Target, thymidylate synthase (FAD) from Corynebacterium poyangense: MRELEVQLIASTQFHIPEGLNWVPDQCSGAEALTEFASRLHDNSFESPQPRTRTNRAYLLKLLAVGREKILEHASATLYIRGISRDCVHQMLSFRRLMITEMNPDRVDREQRSIALAKTLRNNRDARRMVDNAVDDLTFLSRELAEVLAEQFHEENNAVLKAKEISAALRGLEPGLSESPVVVSSSIAGWRDFLKQSGGENAEQEIQEVAKASFAVLSAASPLLWADFPCGSVPPEGN
Binder, a nanobody, as it stands at the outset: QVQLVESGGGLVQPGRSLRLSCAASGYTYIFAYMAWYRQAPGKQRELVASILLNGYIEYADSVKGRFTISRDNGKNTVYLQMNSLKPEDTAVYYCNVLDEEYWGQGTQVTVSS

Folding the sequences together gives this model.
């Protein structure tokens, strides 16, 4: 069984344009880019209002007035492991997420990892039942591969034979199989995902993914998440 | 209309503790950011601690490890627990919510023998 892990692997850097008398104060690249783009829209580089002089003051006001479209400029990419194939399928319905998943034909069926939501994971009897089912599937996968190898023994095209066997075996792969992903989105796209998947009505596994993603994203760019009510581990330093 | 009411200040000896409260009323959306600032005589107002709705906290270096900020979102109240107080912590402490220059009236904290 593989536990959920979420890592930030790429995020926006900001490079200050030449020819402006403006620099962001201490903040992340995503926070700086968001401020820059919004100040361009407002023409507010040279004469900021007193309550919007800092990145913090400006971004908090931007969120308070609901200018979430500006959050489309900055982006972050997460590496997620310990996520089930079923949960990845649910995530694919979020159009603003760019998801690259492991090719299902590349699954090591002899070394299969599974991902369980909290309810199953915390029930010893349910875990035992799932482990037994996975062992049975491993056995059946071997048997099916042998039967199909006999059926296609006259096939001269080894690539075609391998594809047909892989397709049949892929159909046996359970939705609980672990399927690691790389997920990229704008901050706006991540906010949409978290609002829908982090709520109390979401299924348990995608809710856990949303919460773990929020913890990582908010630690990297806290001000872009200032209006989210989910408390988490305090971030390092200032 | 937004109102911020600080309480909990006073005169204490070095090494003692105080707990400040700021009760906020009015437009609750603005309370995504709540902060404590302080202003000592002859000095500029400085950030002491801030807390976001998402739980992100910042402290001034001079108070890290001694002060703790927290919030009760149900009551729109922010707290500052000040432990191991030093004479240099003497100041008027102000509650702030950002986006507008809404400040409380301030509460005096005096640390002296």
């Amino acid at each position: 069984m593989r536990e959920l892990e979420v890592q930030l692997i790429a995020s926006t850097q900001f490079h200050i344009p030449e020819g402006l008398n403006w620099v962001p104060d201490q903040c992340s690249g995503a926070e700086a880019l968001t401020e820059f783009a919004s100040r361009l829209h407002d023409n507010s580089f040279e004469s900021p209002q007193p309550r919007t002089r800092t990145n913090r003051a400006y971004l908090l006001k931007l969120l308070a007035v609901g200018r979430e479209k500006i959050l489309e400029h900055a982006s972050a990419t997460l590496y997620i492991r310990g996520i089930s194939r079923d949960c990845v399928h649910q995530m694919l319905s979020f159009r603003r997420l760019m998801i690259t998943e492991m090719n299902p034909d590349r699954v090591d069926r002899e070394q299969r990892s599974i991902a369980l939501a909290k309810t199953l994971r915390n029930n010893r009897d349910a875990r035992r039942m799932v482990d037994n089912a996975v062992d049975d599937l491993t056995f059946l996968s071997r048997e099916l591969a042998e039967v199909l190898a006999e059926q296609f023994h006259e096939e001269n095209n080894a690539v075609l034979k391998a594809k047909e066997i892989s397709a049949a075996l892929r159909g046996l792969e359970p939705g609980l199989s672990e399927s690691p992903v790389v997920v990229s989105s704008s901050i706006a796209g991540w906010r949409d995902f978290l609002k829908q998947s982090g709520g109390e009505n979401a299924e348990q596994e995608i809710q856990e993914v949303a919460k773990a993603s929020f913890a990582v994203l908010s630690a990297a760019s806290p001000l872009l998440w200032a209006d989210f009510p989910c408390g988490s581990v305090p971030p390092e330093g200032n | 209309q937004v109102q911020l009411v600080e309480s909990g200040g006073g005169l204490v000896q070095p090494g003692r503790s105080l707990r400040l409260s700021c009760a906020a009323s009015g437009y609750t959306y603005i309370f995504a950011y709540m902060a404590w600032y302080r202003q000592a005589p002859g000095k500029q107002r400085e950030l002491v601690a801030s807390i976001l709705l998402n739980g992100y906290i910042e402290y001034a270096d001079s108070v890290k490890g001694r002060f703790t900020i927290s919030r009760d979102n149900g009551k729109n109240t922010v707290y500052l627990q000040m432990n191991s107080l030093k004479p240099e912590d003497t100041a008027v402490y102000y509650c702030n919510v950002l986006d507008e220059e809404y400040w409380g009236q301030g509460t005096q904290v005096t640390v002296s023998s």

Numbers run sequentially along each chain. The target makes thymidylate, a building block of DNA. The site on it combines helix surface around Arg56, Leu60 and Ala64 with loops around Arg51 and from Ala226 to Pro229. The binder meets it with three loops. In CDR1, Tyr29 hydrogen-bonds to the target's Ala64 backbone and Tyr33 lies against Arg56 and Leu60. In CDR2, Leu52 and Leu53 cover the Pro222 to Pro229 stretch, Asn54 bonds to backbone there, and Glu58 forms a salt bridge with Arg56. In CDR3, Leu98 touches Leu60 and Glu101 touches Arg51. Every structure and every verdict on binding below is computed, not measured in a laboratory.

Problem: The first step changes CDR3. If E101Q were made, would binding to the target suffer?

Solution: Yes, predicted binding suffers, and the best design so far stays as it is. Glu101 lies against the target's Arg51. With Gln101 the model settles on no reliable placement, so no new contacts can be read. Glutamine is similar in size but uncharged, so the lost negative charge near an arginine is a likely reason.

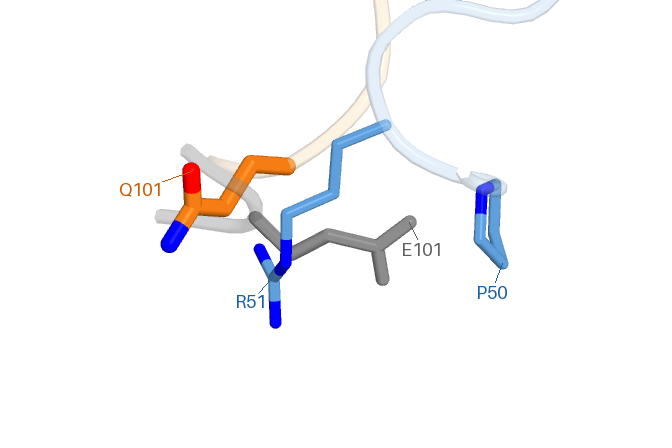
Close-up of E101Q, with the old side chain gray, the new one orange, and target residues Pro50 and Arg51 blue. Each close-up shows one of several predicted models, with close polar atoms joined by dashes; only those that persist from model to model count as bonds in the text.

Problem: I'm tempted to drop the double mutation Y29F, D99A from the panel. Would that mean missing a better binder?

Solution: No, drop it; binding is predicted to decline. Tyr29 hydrogen-bonds to the target's Ala64 backbone, while Asp99 only grazes Arg51, Ala57 and Leu60. The modelled pose of the variant is unreliable. Phenylalanine lacks tyrosine's hydroxyl, which may cost the bond at Ala64, but the two mutations come together and their effects can't be separated. The best design so far is unchanged.

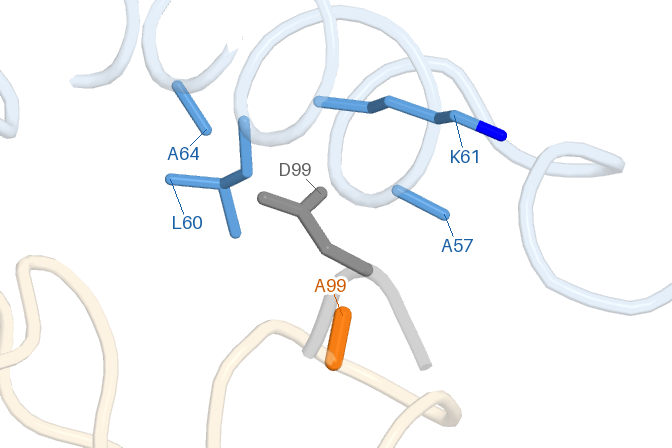
Close-up of D99A, laid onto the earlier design's pose, with target residues Ala57, Leu60, Lys61 and Ala64.

Problem: Does the binder bind the target better with N54S and E101G together?

Solution: Yes, far better by prediction, and this pair becomes the best design so far. Asn54 had bonded to the target's Pro222 and Trp225 backbone; Ser54 instead rests on Phe214. Gly101 only brushes Arg51. The whole pose shifts: binder Glu100 now hydrogen-bonds to Thr54 and touches Ala57, while Leu98 leaves Leu60. The new Glu100 contacts probably help, but nothing here shows which mutation deserves the credit.

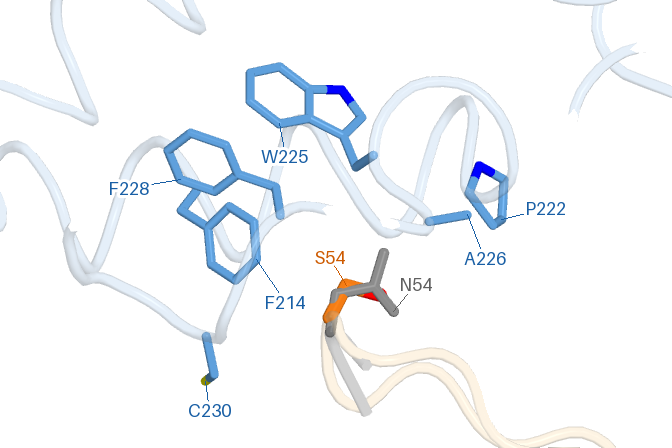
Close-up of N54S, with target residues Phe214, Pro222, Trp225, Ala226, Phe228 and Cys230.

Problem: Could Y33E with G101W boost the affinity of the binder for the target?

Solution: No, the pair is expected to reduce binding greatly, so it is not carried forward. Tyr33 lies against the target's Arg56 and Leu60, and Gly101 sits lightly by Arg51. The variant has no dependable pose. Glutamate is a poor partner for greasy Leu60, and tryptophan is very bulky beside glycine; either could be to blame, or both.

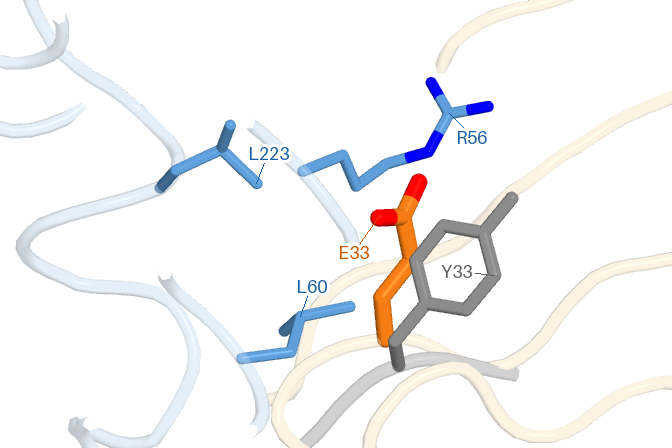
Close-up of Y33E, laid onto the earlier design's pose, with target residues Arg56, Leu60 and Leu223.

Problem: If E100I were made, would binding to the target suffer?

Solution: Yes, the model predicts a large loss, and the best design so far stands. Glu100 forms a salt bridge with the target's Arg53, hydrogen-bonds to Thr54, and lies along Arg51 and Ala57. With Ile100 the predicted pose can't be trusted. Isoleucine has neither charge nor hydrogen-bonding groups in its side chain, so it can't replace what glutamate does between two arginines.

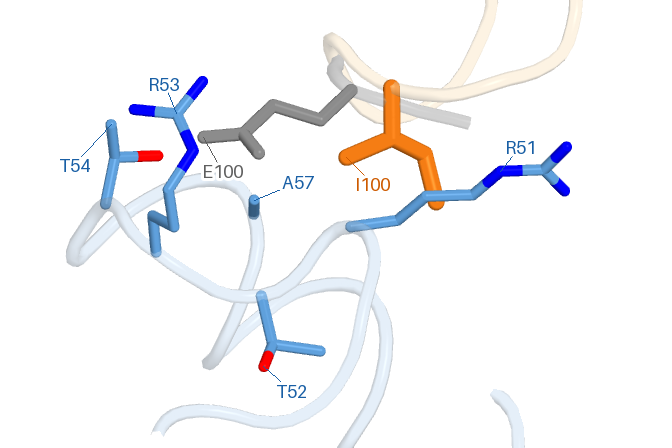
Close-up of E100I, laid onto the earlier design's pose, with target residues Arg51, Thr52, Arg53, Thr54 and Ala57.

Problem: I'm tempted to drop L53H from the panel. Would that mean missing a better binder?

Solution: No, drop it; predicted binding declines. Leu53 touches the target's Asp227 and Pro229 and shares a backbone bond with Ala226. His53 keeps all of that and adds a side-chain hydrogen bond to the Asp227 backbone, while Gly101 gains a backbone bond to Arg51. On contacts alone this looks like a gain, so they don't explain the decline. Leucine stays.

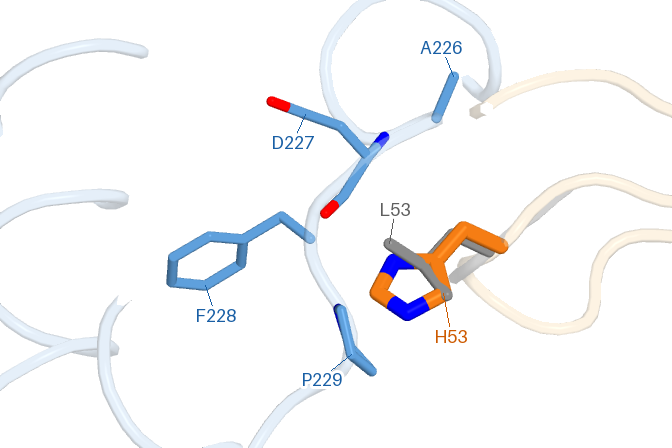
Close-up of L53H, with target residues Ala226, Asp227, Phe228 and Pro229.

Problem: Does the binder bind the target better with D99E?

Solution: No, worse by prediction, so Asp99 is kept. In the best design so far, Asp99 forms a salt bridge with the target's Arg56, hydrogen-bonds to Thr54 and touches Ala57. Glu99 keeps the salt bridge and bonds to the Ala57 backbone, but loses Thr54, and neighboring Glu100 loses its Thr54 bonds too. The charge is the same, so the longer side chain probably fits less well.

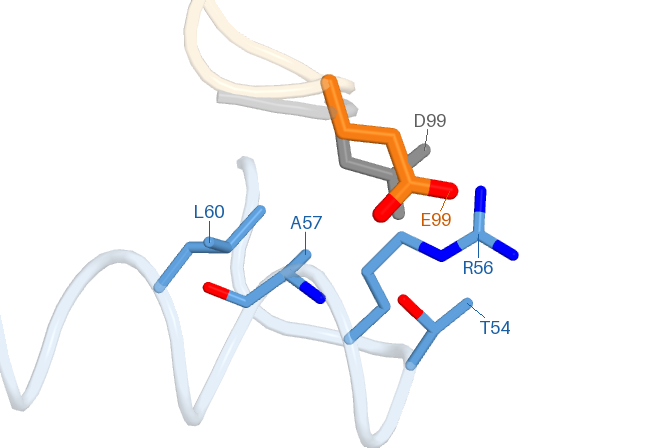
Close-up of D99E, with target residues Thr54, Arg56, Ala57 and Leu60.

Problem: Could I30S boost the affinity of the binder for the target?

Solution: No, predicted binding stays about level, and the best design so far keeps Ile30. Neither Ile30 nor Ser30 holds a steady contact with the target. Elsewhere there is some trading: Ser54 leaves Phe214 but gains a backbone bond with Ala226, and Glu100 and Gly101 pick up bonds to Arg53 and Arg51. With no steady contact at stake, a small effect is unsurprising.

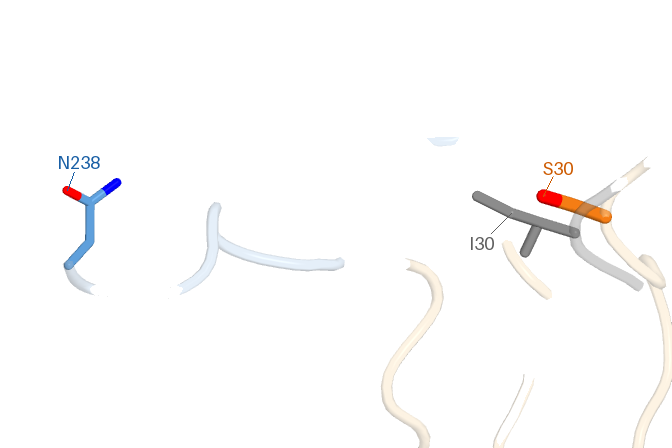
Close-up of I30S, with target residue Asn238.

Problem: If Y29S were made, would binding to the target suffer?

Solution: No, binding is predicted to improve, and Y29S joins the best design so far. Since the pose shifted, Tyr29 has had no steady contact with the target. Ser29 sits against Ala64 and hydrogen-bonds to its backbone. Leu98 also returns to Leu60, and Glu100 adds a bond to the Arg53 backbone. A small polar side chain probably suits this close spot better than a large ring.

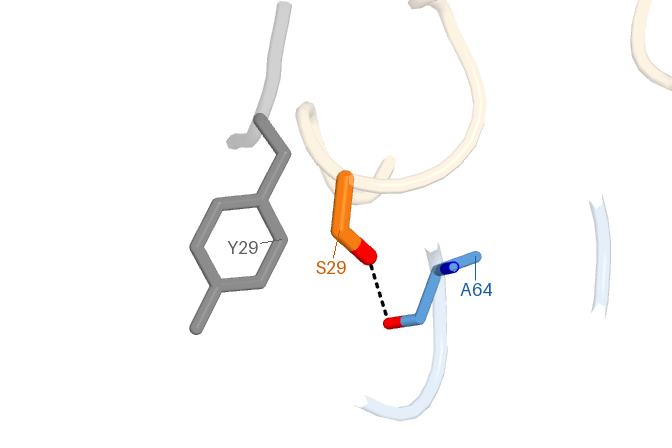
Close-up of Y29S, with the old binder laid onto the new pose and target residue Ala64.

Problem: E100I can now be tried beside Ser29. I'm tempted to drop it from the panel. Would that mean missing a better binder?

Solution: No, drop it; binding is again predicted to fall sharply. Glu100 bridges to the target's Arg53 and bonds to Thr54, whereas Ile100 merely skims Arg51 and Ala57. Ser29 also loses Ala64, and Leu98 loses Leu60. The likely reason is the same as before: a greasy side chain can't answer the arginines' charge. The best design so far keeps Glu100.

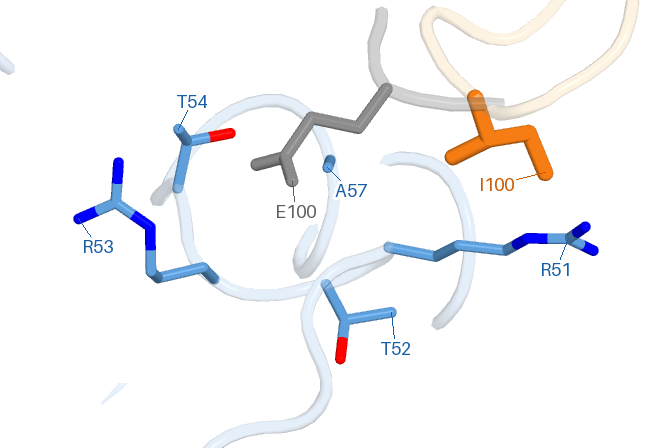
Close-up of E100I, with target residues Arg51, Thr52, Arg53, Thr54 and Ala57.

Problem: Does the binder bind the target better with Y33F and D99N together?

Solution: No, far worse by prediction, and neither is carried forward. Tyr33 lies on the target's Arg56 and Leu60; Asp99 forms a salt bridge with Arg56 and bonds to Thr54. The variant's pose is too uncertain to read. Asparagine has no charge to offer Arg56, a plausible cause, though the loss of tyrosine's hydroxyl may matter too, and this step can't divide the blame.

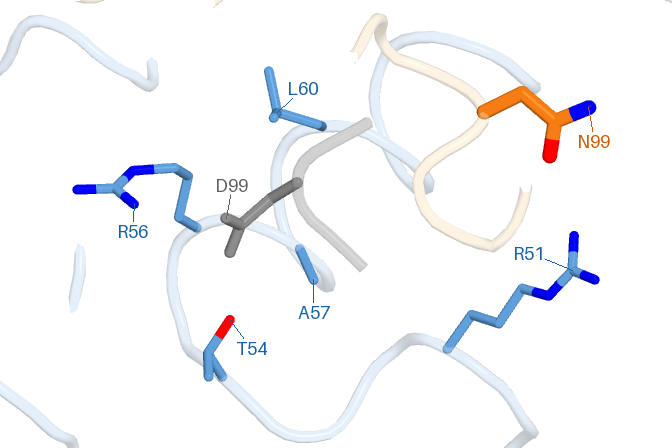
Close-up of D99N, laid onto the earlier design's pose, with target residues Arg51, Thr54, Arg56, Ala57 and Leu60.

Problem: Could E100P boost the affinity of the binder for the target?

Solution: No, it is expected to reduce binding, so Glu100 remains. Pro100 still touches the target's Arg51, but the salt bridge with Arg53 and the bonds to Thr54 are gone. Asp99 loses its own Thr54 bond, and Ser29 lets go of Ala64. Proline's side chain, like isoleucine's, has no charge or polar group for this arginine-rich patch, which probably explains much of the loss.

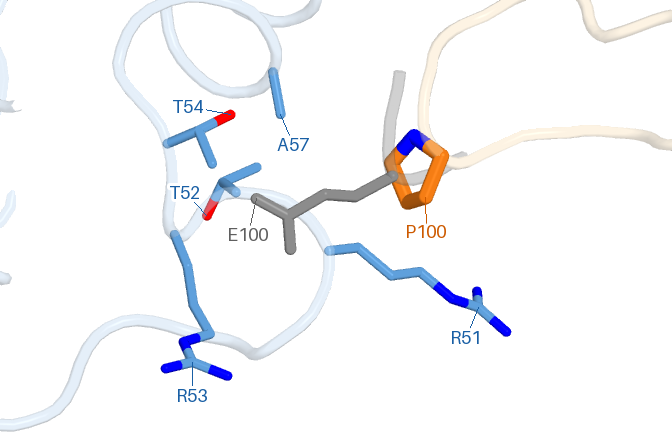
Close-up of E100P, with target residues Arg51, Thr52, Arg53, Thr54 and Ala57.

Problem: If D99Y were made, would binding to the target suffer?

Solution: Yes, predicted binding suffers badly, and the best design so far is unchanged. Asp99's salt bridge with the target's Arg56 and its bond to Thr54 both vanish; Tyr99 rests on Leu60 instead. Ser29 loses Ala64, and Tyr33 loses Arg56. Tyrosine is bulky and uncharged, so it likely gives up the charge pairing while crowding its neighbors.

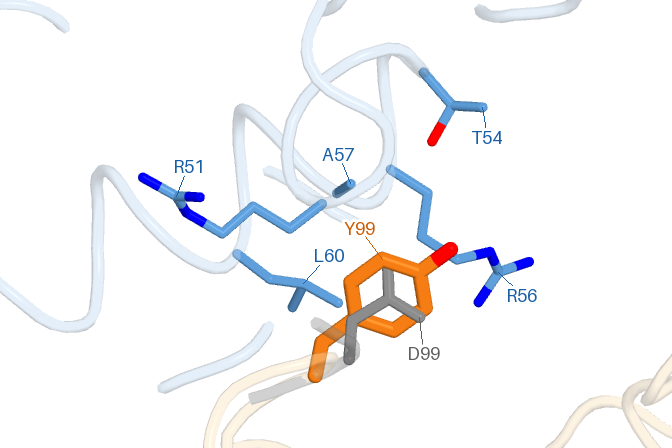
Close-up of D99Y, with the old binder laid onto the new pose and target residues Arg51, Thr54, Arg56, Ala57 and Leu60.

Problem: I'm tempted to drop Y102I from the panel. Would that mean missing a better binder?

Solution: No, drop it; binding is predicted to decline. Tyr102 only skims the target's Arg51, and Ile102 has no steady contact at all. The larger losses are next door: Asp99 gives up its bond to Thr54, and Glu100 its contacts with Arg53, backbone bond included. How a change at 102 disturbs them isn't clear from the contacts. Tyr102 stays.

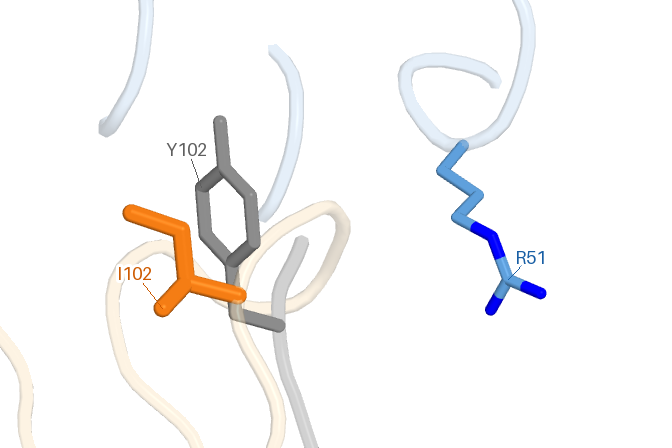
Close-up of Y102I, with target residue Arg51.

Problem: Does the binder bind the target better with S54M?

Solution: No, far worse by prediction, and the best design so far keeps Ser54. Serine rests against the target's Phe214. With Met54 the model finds no trustworthy pose, so there are no new contacts to compare. Methionine is much longer than serine, and probably too large for this spot.

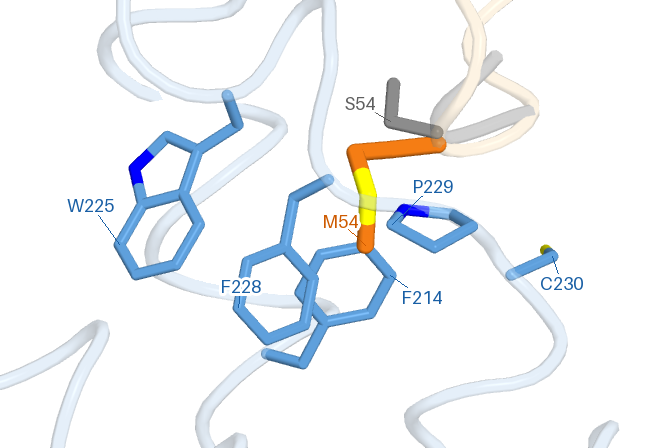
Close-up of S54M, laid onto the earlier design's pose, with target residues Phe214, Trp225, Phe228, Pro229 and Cys230.

Problem: Could Y33Q boost the affinity of the binder for the target?

Solution: No, it is expected to reduce binding greatly, so Tyr33 is kept. Tyr33 lies across the target's Arg56 and Leu60, and the Gln33 variant has no reliable pose. This time position 33 changes alone, so the loss belongs to it. Glutamine is polar but has no aromatic ring, which suggests that the ring matters here.

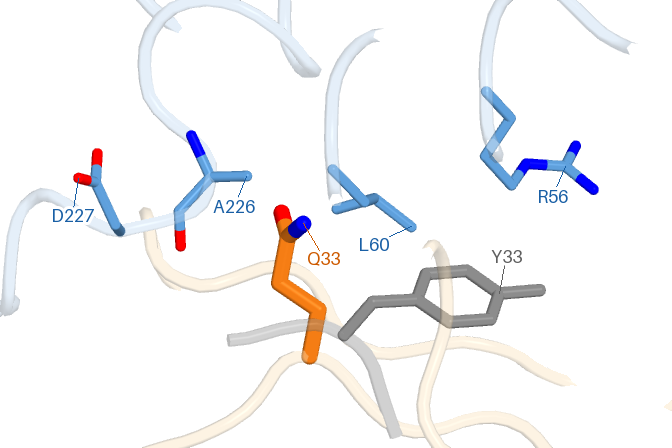
Close-up of Y33Q, laid onto the earlier design's pose, with target residues Arg56, Leu60, Ala226 and Asp227.

Problem: If I30F were made, would binding to the target suffer?

Solution: No, binding is predicted to improve, and I30F joins the best design so far. Ile30 barely reaches the target's Ala64, while Phe30 rests firmly against it. Leu98 also extends its contact to Lys61. The larger aromatic side chain probably covers more of the helix surface.

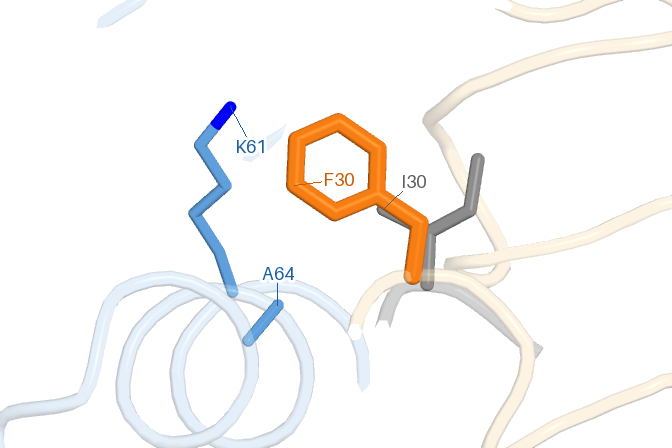
Close-up of I30F, with target residues Lys61 and Ala64.

That is the overall best design, carrying Y29S, I30F, N54S and E101G, and it is predicted to bind far better than the starting one: QVQLVESGGGLVQPGRSLRLSCAASGYTSFFAYMAWYRQAPGKQRELVASILLSGYIEYADSVKGRFTISRDNGKNTVYLQMNSLKPEDTAVYYCNVLDEGYWGQGTQVTVSS

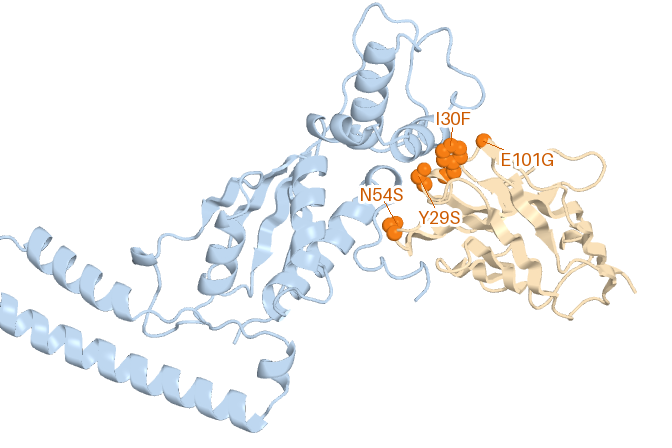
The whole final complex, with the target pale blue, the binder pale orange, and the side chains that differ from the start as orange spheres.

What does this target want from a binder? Above all, the predictions favor negative charge in CDR3 facing its arginines. Glu100 answers Arg53, and isoleucine and proline both fail there. Asp99 answers Arg56; glutamate keeps the charge yet does worse, and tyrosine does much worse, so size counts as well as charge. Tyr33 should keep its ring over Arg56 and Leu60: glutamine alone is very costly, while glutamate and phenylalanine were tried only in pairs.

Beside Ala64, the predictions favor small, polar Ser29 and broad, aromatic Phe30; serine at 30 is merely neutral against isoleucine. At 54, serine is favored over bulky methionine, but its advantage over asparagine was seen only together with Gly101, so that credit remains shared. Leu53 and Tyr102 are best left alone, though the contacts don't fully say why. Leu52, Tyr56, Glu58 and Leu98 also touch the target but were never varied, so their importance is untested. The changes to avoid are those that strip charge from 99 or 100, remove the ring at 33, or put a long side chain at 54.